The target was inosine-5'-monophosphate dehydrogenase, an enzyme of guanine nucleotide synthesis, represented by a sequence that may cover only one domain. The binder was a miniprotein of 66 residues, folded as two helices joined by a loop.

Target sequence: MGIKSFIGRRAKPQKGSSEKIKVSDYMTRNLTTFKPDQSVLEVIEILLKKRISGGPVVNDKNELVGIISEGDCMKQLSDCRYHNHPMEDVKVELHMIKNVDTIDGEMNVLDAASKFLESKHRRFPIIENGKLVGQISQRDVLRAAMELKGQSW

Starting binder: MSRAAVKRKARRIYERAEALGGPDEWWFADPEQRAGAENIDRLLSEELEALVELMQAVAEEEEQEQ

Here is the predicted structure of the unmutated complex.
Amino acid sequence: MGIKSFIGRRAKPQKGSSEKIKVSDYMTRNLTTFKPDQSVLEVIEILLKKRISGGPVVNDKNELVGIISEGDCMKQLSDCRYHNHPMEDVKVELHMIKNVDTIDGEMNVLDAASKFLESKHRRFPIIENGKLVGQISQRDVLRAAMELKGQSW
Amino acid sequence: MSRAAVKRKARRIYERAEALGGPDEWWFADPEQRAGAENIDRLLSEELEALVELMQAVAEEEEQEQ
């Protein structure tokens, strides 16, 4: 039994680590991305082929500059027909969403979970040092919680 | 509250989401996959708050035990 004061105590996790489970530990790194000078027609073809509804737009330095969605693309198709504009001339950068809500890869998973509750987003692009490094989803948060180890949140 | 309780709850939610079929789906163009995402969104909106509260309670208890 050792010392009596320890009978009612469990071995505590090693708190000296202070390491927390980070978003970067569970994020998805292999993303489909688009370029600002890419045509919307090319984006639509990729979205249909990969069965996705959008993705991040990055520049040549891999910095996130926006998000383009299927809805944005469909809106541009309508505008091209109405105004008789060539489809090949419609560029992603003119019609992408530019004010993108993101998460830093060093954010802990509990804080990321809270951010999902507050924002109602299904996923976030992950930024480190100004560059796109991945994305995290609510399902990734669930996986982190299921795999909880000796770290803290 | 315990880490085991967090794990069990998270696993239950995850398995229910898998049973609804469909991956993490914010970027889907396929209508069938999109319908699956809507069902998963409903499940997650109902369960995620409770999970986060449990995680917070466990974290607070672990800090107090130090």

The site combined a largely hydrophobic surface with a polar flank. The binder's helices lay against target Leu110, Ala113, Leu117, Leu142, Met146, Leu148 and Trp153, while its loop and nearby charged residues faced target Ser53, Glu70, Arg122, Arg123 and Arg139. All structures and binding effects were predicted computationally, with no experimental measurement. Each candidate was compared with the parent sequence, the best design up to that point, and swaps always refer to binder positions.

## Candidate 1: W26Y

W26Y was predicted to be neutral and was not retained. Tyrosine rested against target Arg122 just as the loop's tryptophan had, suggesting that either aromatic ring could serve beside this arginine.

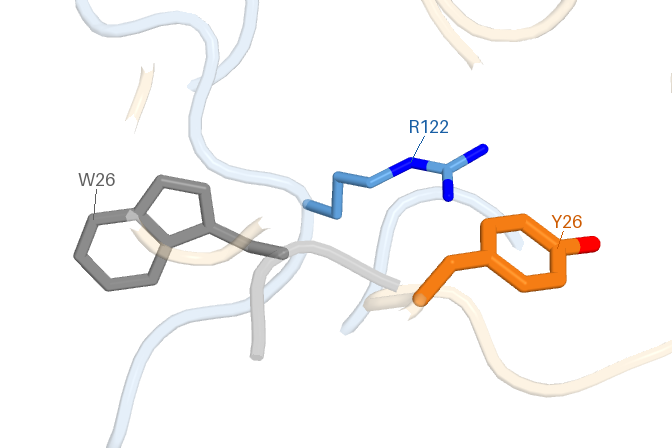
W26Y beside target Arg122, with the old binder laid onto the new pose, the old side chain in gray, the new one in orange and target residues in blue. Only one of the repeated predictions is pictured each time, with dashes for its possible hydrogen bonds; a bond that most other predictions lack is treated as absent in the text.

## Candidate 2: V6S/Y14M

V6S/Y14M ranked worse than the parent sequence. In the binder's first helix, Val6 had contacted target Trp153, and Tyr14 had lain against target Arg139, Leu142 and Met146. No reliable pose emerged for the variant. A polar serine and the loss of an aromatic ring may each have weakened the hydrophobic packing.

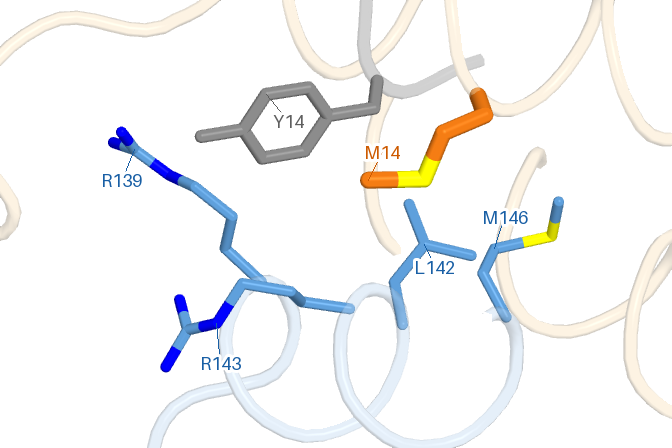
Y14M with target Arg139, Leu142, Arg143 and Met146.

## Candidate 3: A10F/R11I/D41T

A10F/R11I/D41T was expected to reduce affinity. Binder Ala10 had fitted against target Ala145 and Met146, binder Arg11 had also contacted that methionine, and Asp41 in the second helix had formed a salt bridge with target Arg122. The variant could not be placed confidently. Crowding by phenylalanine and loss of the charge pair were both plausible causes.

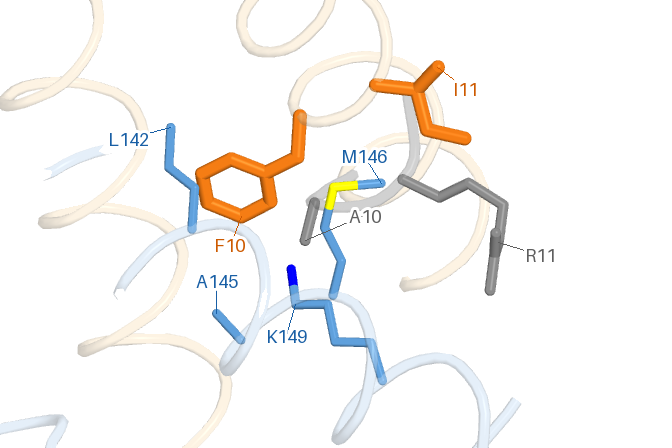
A10F/R11I near target Leu142, Ala145, Met146 and Lys149.

## Candidate 4: D24N/Q56P

D24N/Q56P was predicted to be deleterious. Asp24 in the binder's loop had only grazed target Arg123, whereas Gln56 in its second helix had rested on target Leu110. Proline lacks the amide hydrogen needed for helical hydrogen bonding and may have distorted that helix, although the pose was uncertain and the lost negative charge could also have mattered.

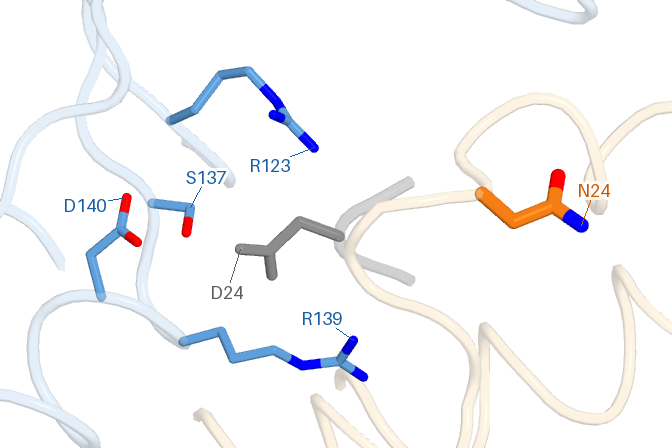
D24N, laid onto the earlier design's pose, with target Arg123, Ser137, Arg139 and Asp140.

## Candidate 5: D30E/M55A

The D30E/M55A variant was expected to be a weaker binder. Binder Asp30, in the loop, had made no persistent contact, while Met55 in the second helix had reached target Leu110 and Trp153. Removing most of that hydrophobic side chain seemed the likelier cause, but the variant had no dependable pose and neither swap was tested alone.

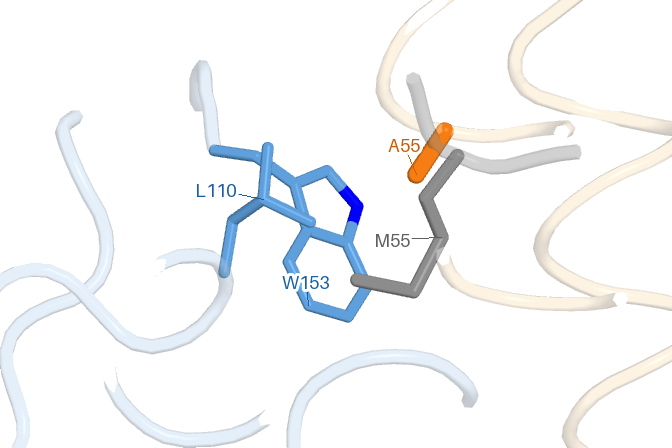
M55A with target Leu110 and Trp153.

## Candidate 6: Q66N

Q66N ranked about level with the parent sequence, which was kept. The binder's terminal glutamine had touched target Lys15, and the shorter asparagine found no lasting partner. That peripheral contact apparently contributed little.

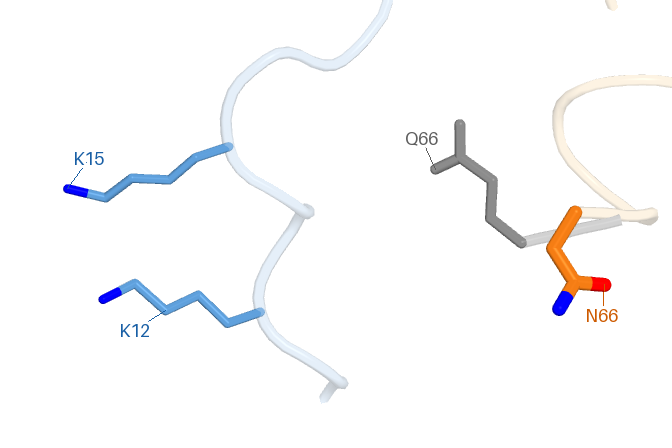
Q66N near target Lys12 and Lys15.

## Candidate 7: K7F/G22K/M55I

K7F/G22K/M55I ranked worse. Lys7 in the binder's first helix had lain along target Met146 and Leu148 and donated a hydrogen bond to the latter's backbone, which a phenylalanine side chain cannot do. Binder Gly22 had sat at the edge of target Arg139, where lysine might be repelled, and isoleucine may have lacked methionine's reach toward target Leu110 and Trp153. Without a reliable pose, these explanations could not be distinguished.

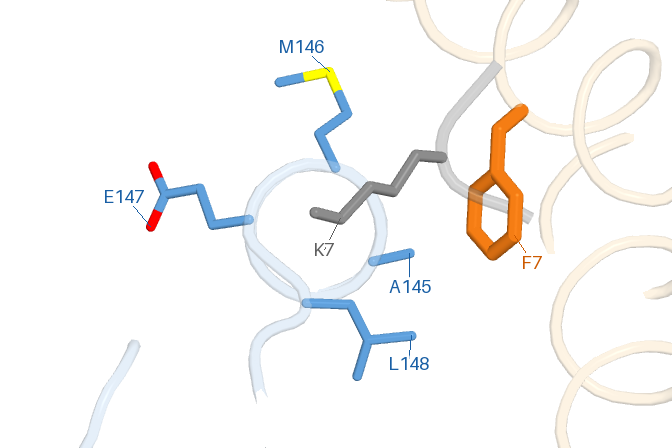
K7F, laid onto the earlier design's pose, with target Ala145, Met146, Glu147 and Leu148.

## Candidate 8: K7R/Q56S

K7R/Q56S was predicted to be neutral and was set aside. Arginine preserved lysine's packing against target Met146 and Leu148 and its backbone hydrogen bond, while serine scarcely reached target Leu110. Elsewhere, binder Trp27 gained a hydrogen bond to target Gln135, and binder Leu48 lost contact with target Gln138. Small gains and losses may have cancelled.

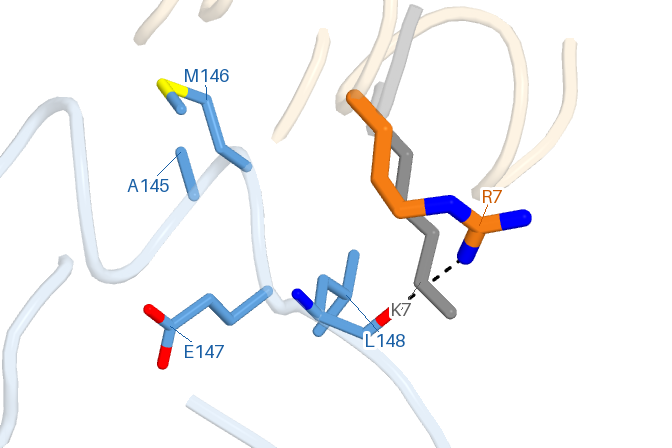
K7R with target Ala145, Met146, Glu147 and Leu148.

## Candidate 9: F28Y

F28Y was expected to leave affinity about unchanged, so the starting design remained the parent sequence. Phe28 in the binder's loop had only brushed target Ile52, Ser53 and Glu70, and tyrosine made no stable contact. There was seemingly little to lose, and the added hydroxyl gained nothing.

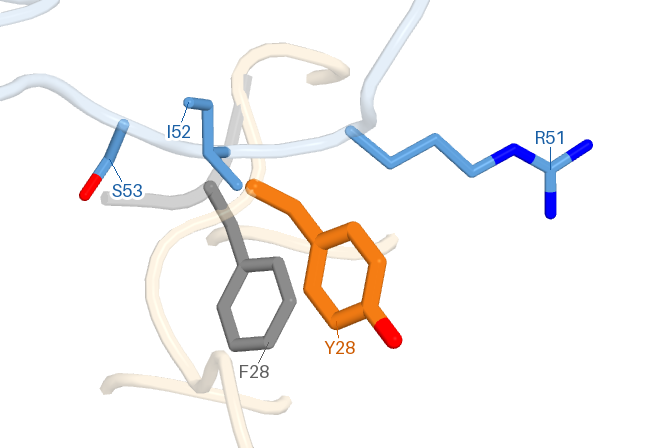
F28Y near target Arg51, Ile52 and Ser53.

## Candidate 10: D41E/L51I/M55L

D41E/L51I/M55L was predicted to be deleterious. These conservative swaps all lay in the binder's second helix, where Asp41 had paired with target Arg122, Leu51 had lightly touched target Leu142 and Ala145, and Met55 had met target Leu110 and Trp153. The variant's placement was unresolved, but the result suggested that length or branching mattered at one or more of these positions.

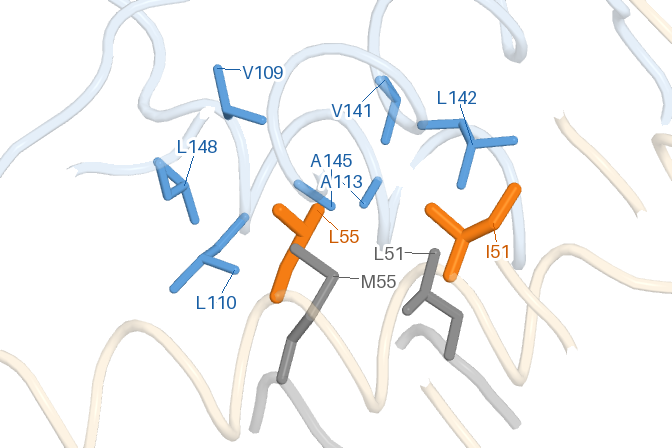
L51I/M55L among target Val109, Leu110, Ala113, Val141, Leu142, Ala145 and Leu148.

## Candidate 11: V6I/W26P/L48W

V6I/W26P/L48W ranked far better and became the parent sequence. Leu48 in the binder's second helix had contacted only target Leu117 and Gln138. Tryptophan kept those partners, extended to target Ala113, Phe116, Val141 and Leu142, and hydrogen-bonded to the Ala113 backbone. Its indole, a broad nonpolar ring system bearing an NH donor, appeared to fill a pocket that leucine had left partly empty.

Binder position 6 shifted its packing from target Trp153 toward Leu148, and position 26 moved from target Arg122 to Ser53, with proline possibly stiffening the loop. Binder Val52 and Met55 gained contacts with target Ser114 and Ala113, respectively, while binder Ala10 and Gln56 lost theirs with target Met146 and Leu110. The contacts pointed to L48W as the main contributor, although no candidate isolated it.

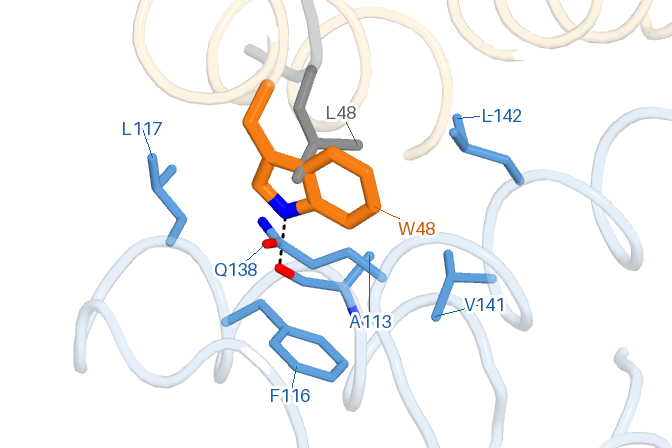
L48W with target Ala113, Phe116, Leu117, Gln138, Val141 and Leu142.

## Candidate 12: E49K/L51P

E49K/L51P was expected to reduce affinity greatly. Binder Glu49 had leaned on target Leu117, and binder Leu51 had hardly reached target Leu142. No trustworthy pose was obtained. A proline about one turn from the binder's Trp48 may have disrupted the helix presenting that ring, though an effect of the charge reversal could not be excluded.

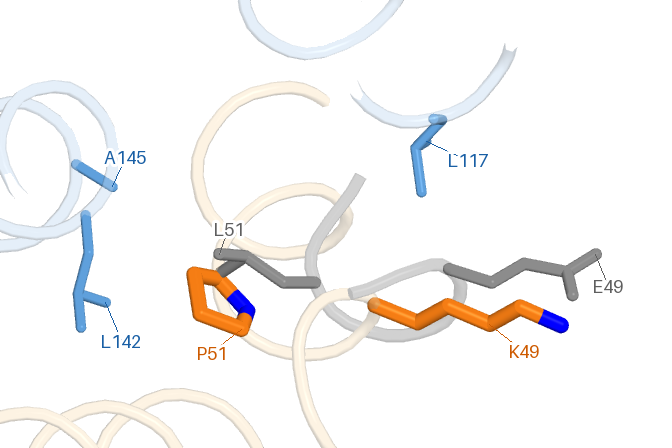
E49K/L51P near target Leu117, Leu142 and Ala145.

## Candidate 13: Y14I/F28R

Y14I/F28R was predicted to be strongly deleterious. Isoleucine still met target Leu142 and Met146, and binder position 28 had no regular partner before or after. However, binder Ala10 lost contact with target Ala145, and the backbone of binder Gly22 lost its hydrogen bond to target Arg139. Isoleucine may have seated the helix differently, or the added positive charge may have been unfavorable near the target's arginines. The direct contacts did not explain so large an effect.

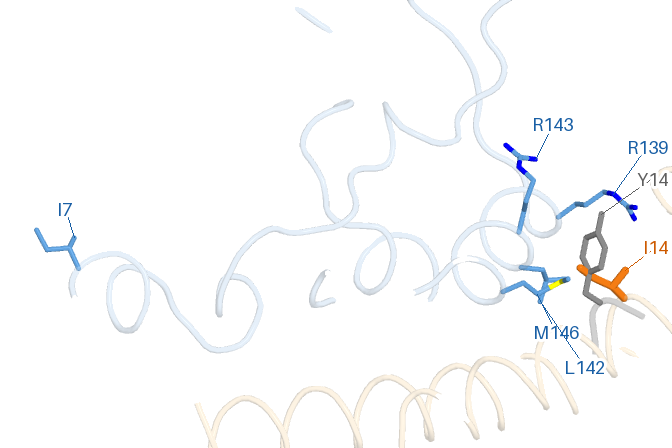
Y14I with target Ile7, Arg139, Leu142, Arg143 and Met146.

## Candidate 14: K7R

K7R alone was expected to enhance affinity and was carried forward. Arginine reproduced lysine's contacts with target Met146 and Leu148, including the backbone hydrogen bond. The gains lay elsewhere: target Trp153 acquired packing from binder Arg3 and a hydrogen bond from binder Glu62, and binder Ala10 regained target Met146. The helices may therefore have settled more favorably. In candidate 8, either Q56S or the different parent sequence could have concealed this benefit.

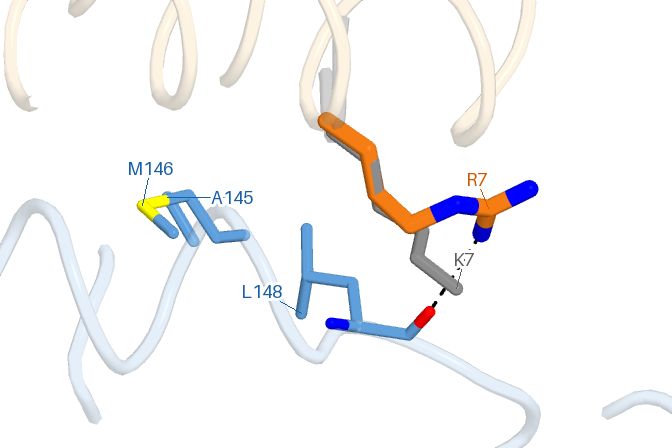
K7R beside target Ala145, Met146 and Leu148.

## Candidate 15: R3W/R11G/A17M

R3W/R11G/A17M ranked far worse. Arg3 in the binder's first helix had hydrogen-bonded to the backbone of target Lys149 and Gln151, whereas tryptophan simply lay against target Leu148 and Ser152. Glycine, a poor helix former, gave up most of binder Arg11's contact with target Met146. Although the new methionine reached target Arg139, the pose shifted, separating binder Ile6 from target Leu148 and Trp153, and binder Ala10 from target Met146. The added packing apparently could not offset these losses.

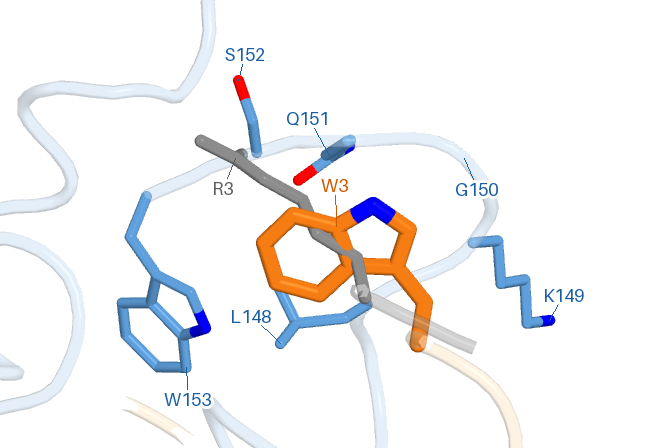
R3W with target Leu148, Lys149, Gly150, Gln151, Ser152 and Trp153.

## Candidate 16: I13Y/E25Y/A29L

The I13Y/E25Y/A29L variant was expected to be a much weaker binder. Binder Ile13 had rested on target Leu142. In the binder's loop, Glu25 had formed a hydrogen bond with target Ser53 and a salt bridge with target Arg123, while Ala29 had grazed target Leu48. Every swap added bulk and one removed a charge, so crowding or lost polar pairing was plausible, but the modelled complex was too uncertain to show either.

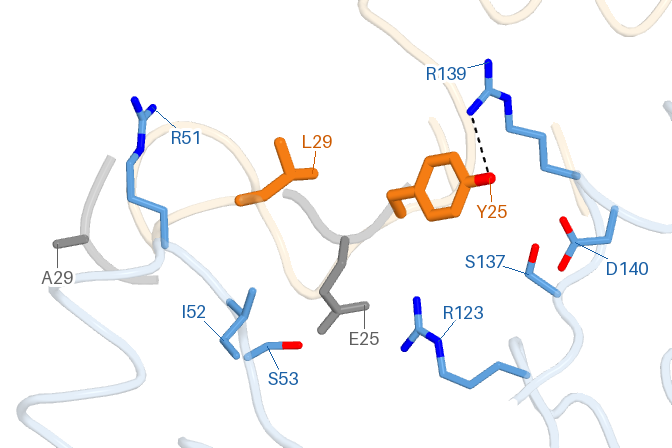
E25Y/A29L near target Arg51, Ile52, Ser53, Arg123, Ser137, Arg139 and Asp140.

## Candidate 17: G22A/W27F

G22A/W27F was predicted to be beneficial and was adopted. Binder Trp27 had only skimmed the target in the parent sequence, whereas the smaller phenylalanine settled against target Leu48, Arg51 and Ile52. Alanine kept glycine's backbone hydrogen bond to target Arg139 and may have restrained the loop. The backbones of binder Pro23 and Asp24 gained hydrogen bonds to target Arg139 and Arg123, respectively, and binder Phe28 met target Ser53, although binder Glu25 lost its salt bridge. The loop as a whole seemed to fit better, but neither swap could be credited alone.

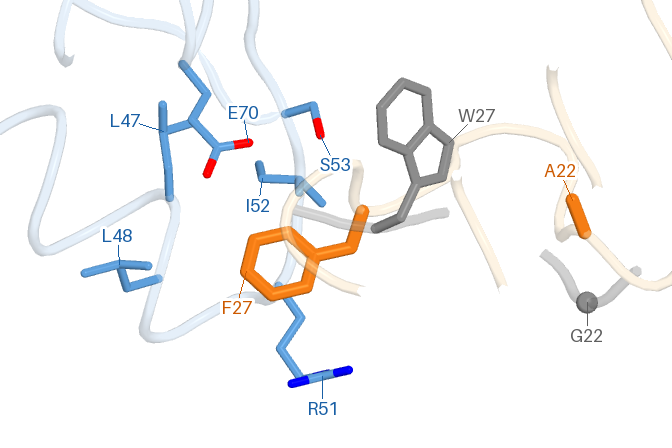
G22A/W27F with target Leu47, Leu48, Arg51, Ile52, Ser53 and Glu70.

## The resulting design and the preferences of the site

Candidate 17 was the best design overall. It carried V6I/K7R/G22A/W26P/W27F/L48W, ranked far better than the start and had a confidently predicted interface.

Final binder: MSRAAIRRKARRIYERAEALGAPDEPFFADPEQRAGAENIDRLLSEEWEALVELMQAVAEEEEQEQ

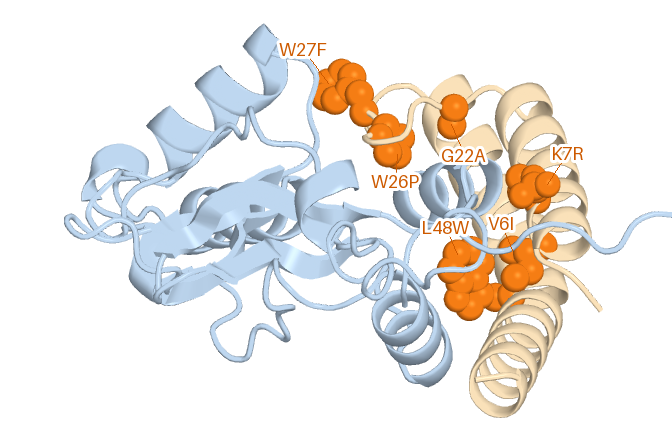
The final complex, with the target in pale blue, the binder in pale orange and the side chains that differ from the start as orange spheres.

The predictions favored a large aromatic side chain with a hydrogen-bond donor at binder position 48, where tryptophan lay among target Ala113, Phe116, Val141 and Leu142. Around it, the binder's hydrophobic face comprised Ile6, a small Ala10, Ile13, an aromatic Tyr14, Val52 and a flexible Met55. Arginines at binder positions 3 and 7 suited the exposed backbone of the target's terminal loop. On the polar flank, the preferred binder combined Ala22, Pro26 and a compact aromatic Phe27 with acidic residues facing target arginines: Glu18 and Asp24 toward Arg139, Asp30 toward Arg51, and Asp41 toward Arg122.

Conservative swaps at binder positions 28 and 66 made little predicted difference. The predictions disfavored candidates that put proline or glycine into the helices, placed bulky aromatics at positions 3, 7, 10 or 13, added positive charge to the loop, or replaced Tyr14, Asp41 or Met55. Each of those changes came with other swaps, so the case for avoiding any one of them remained an inference.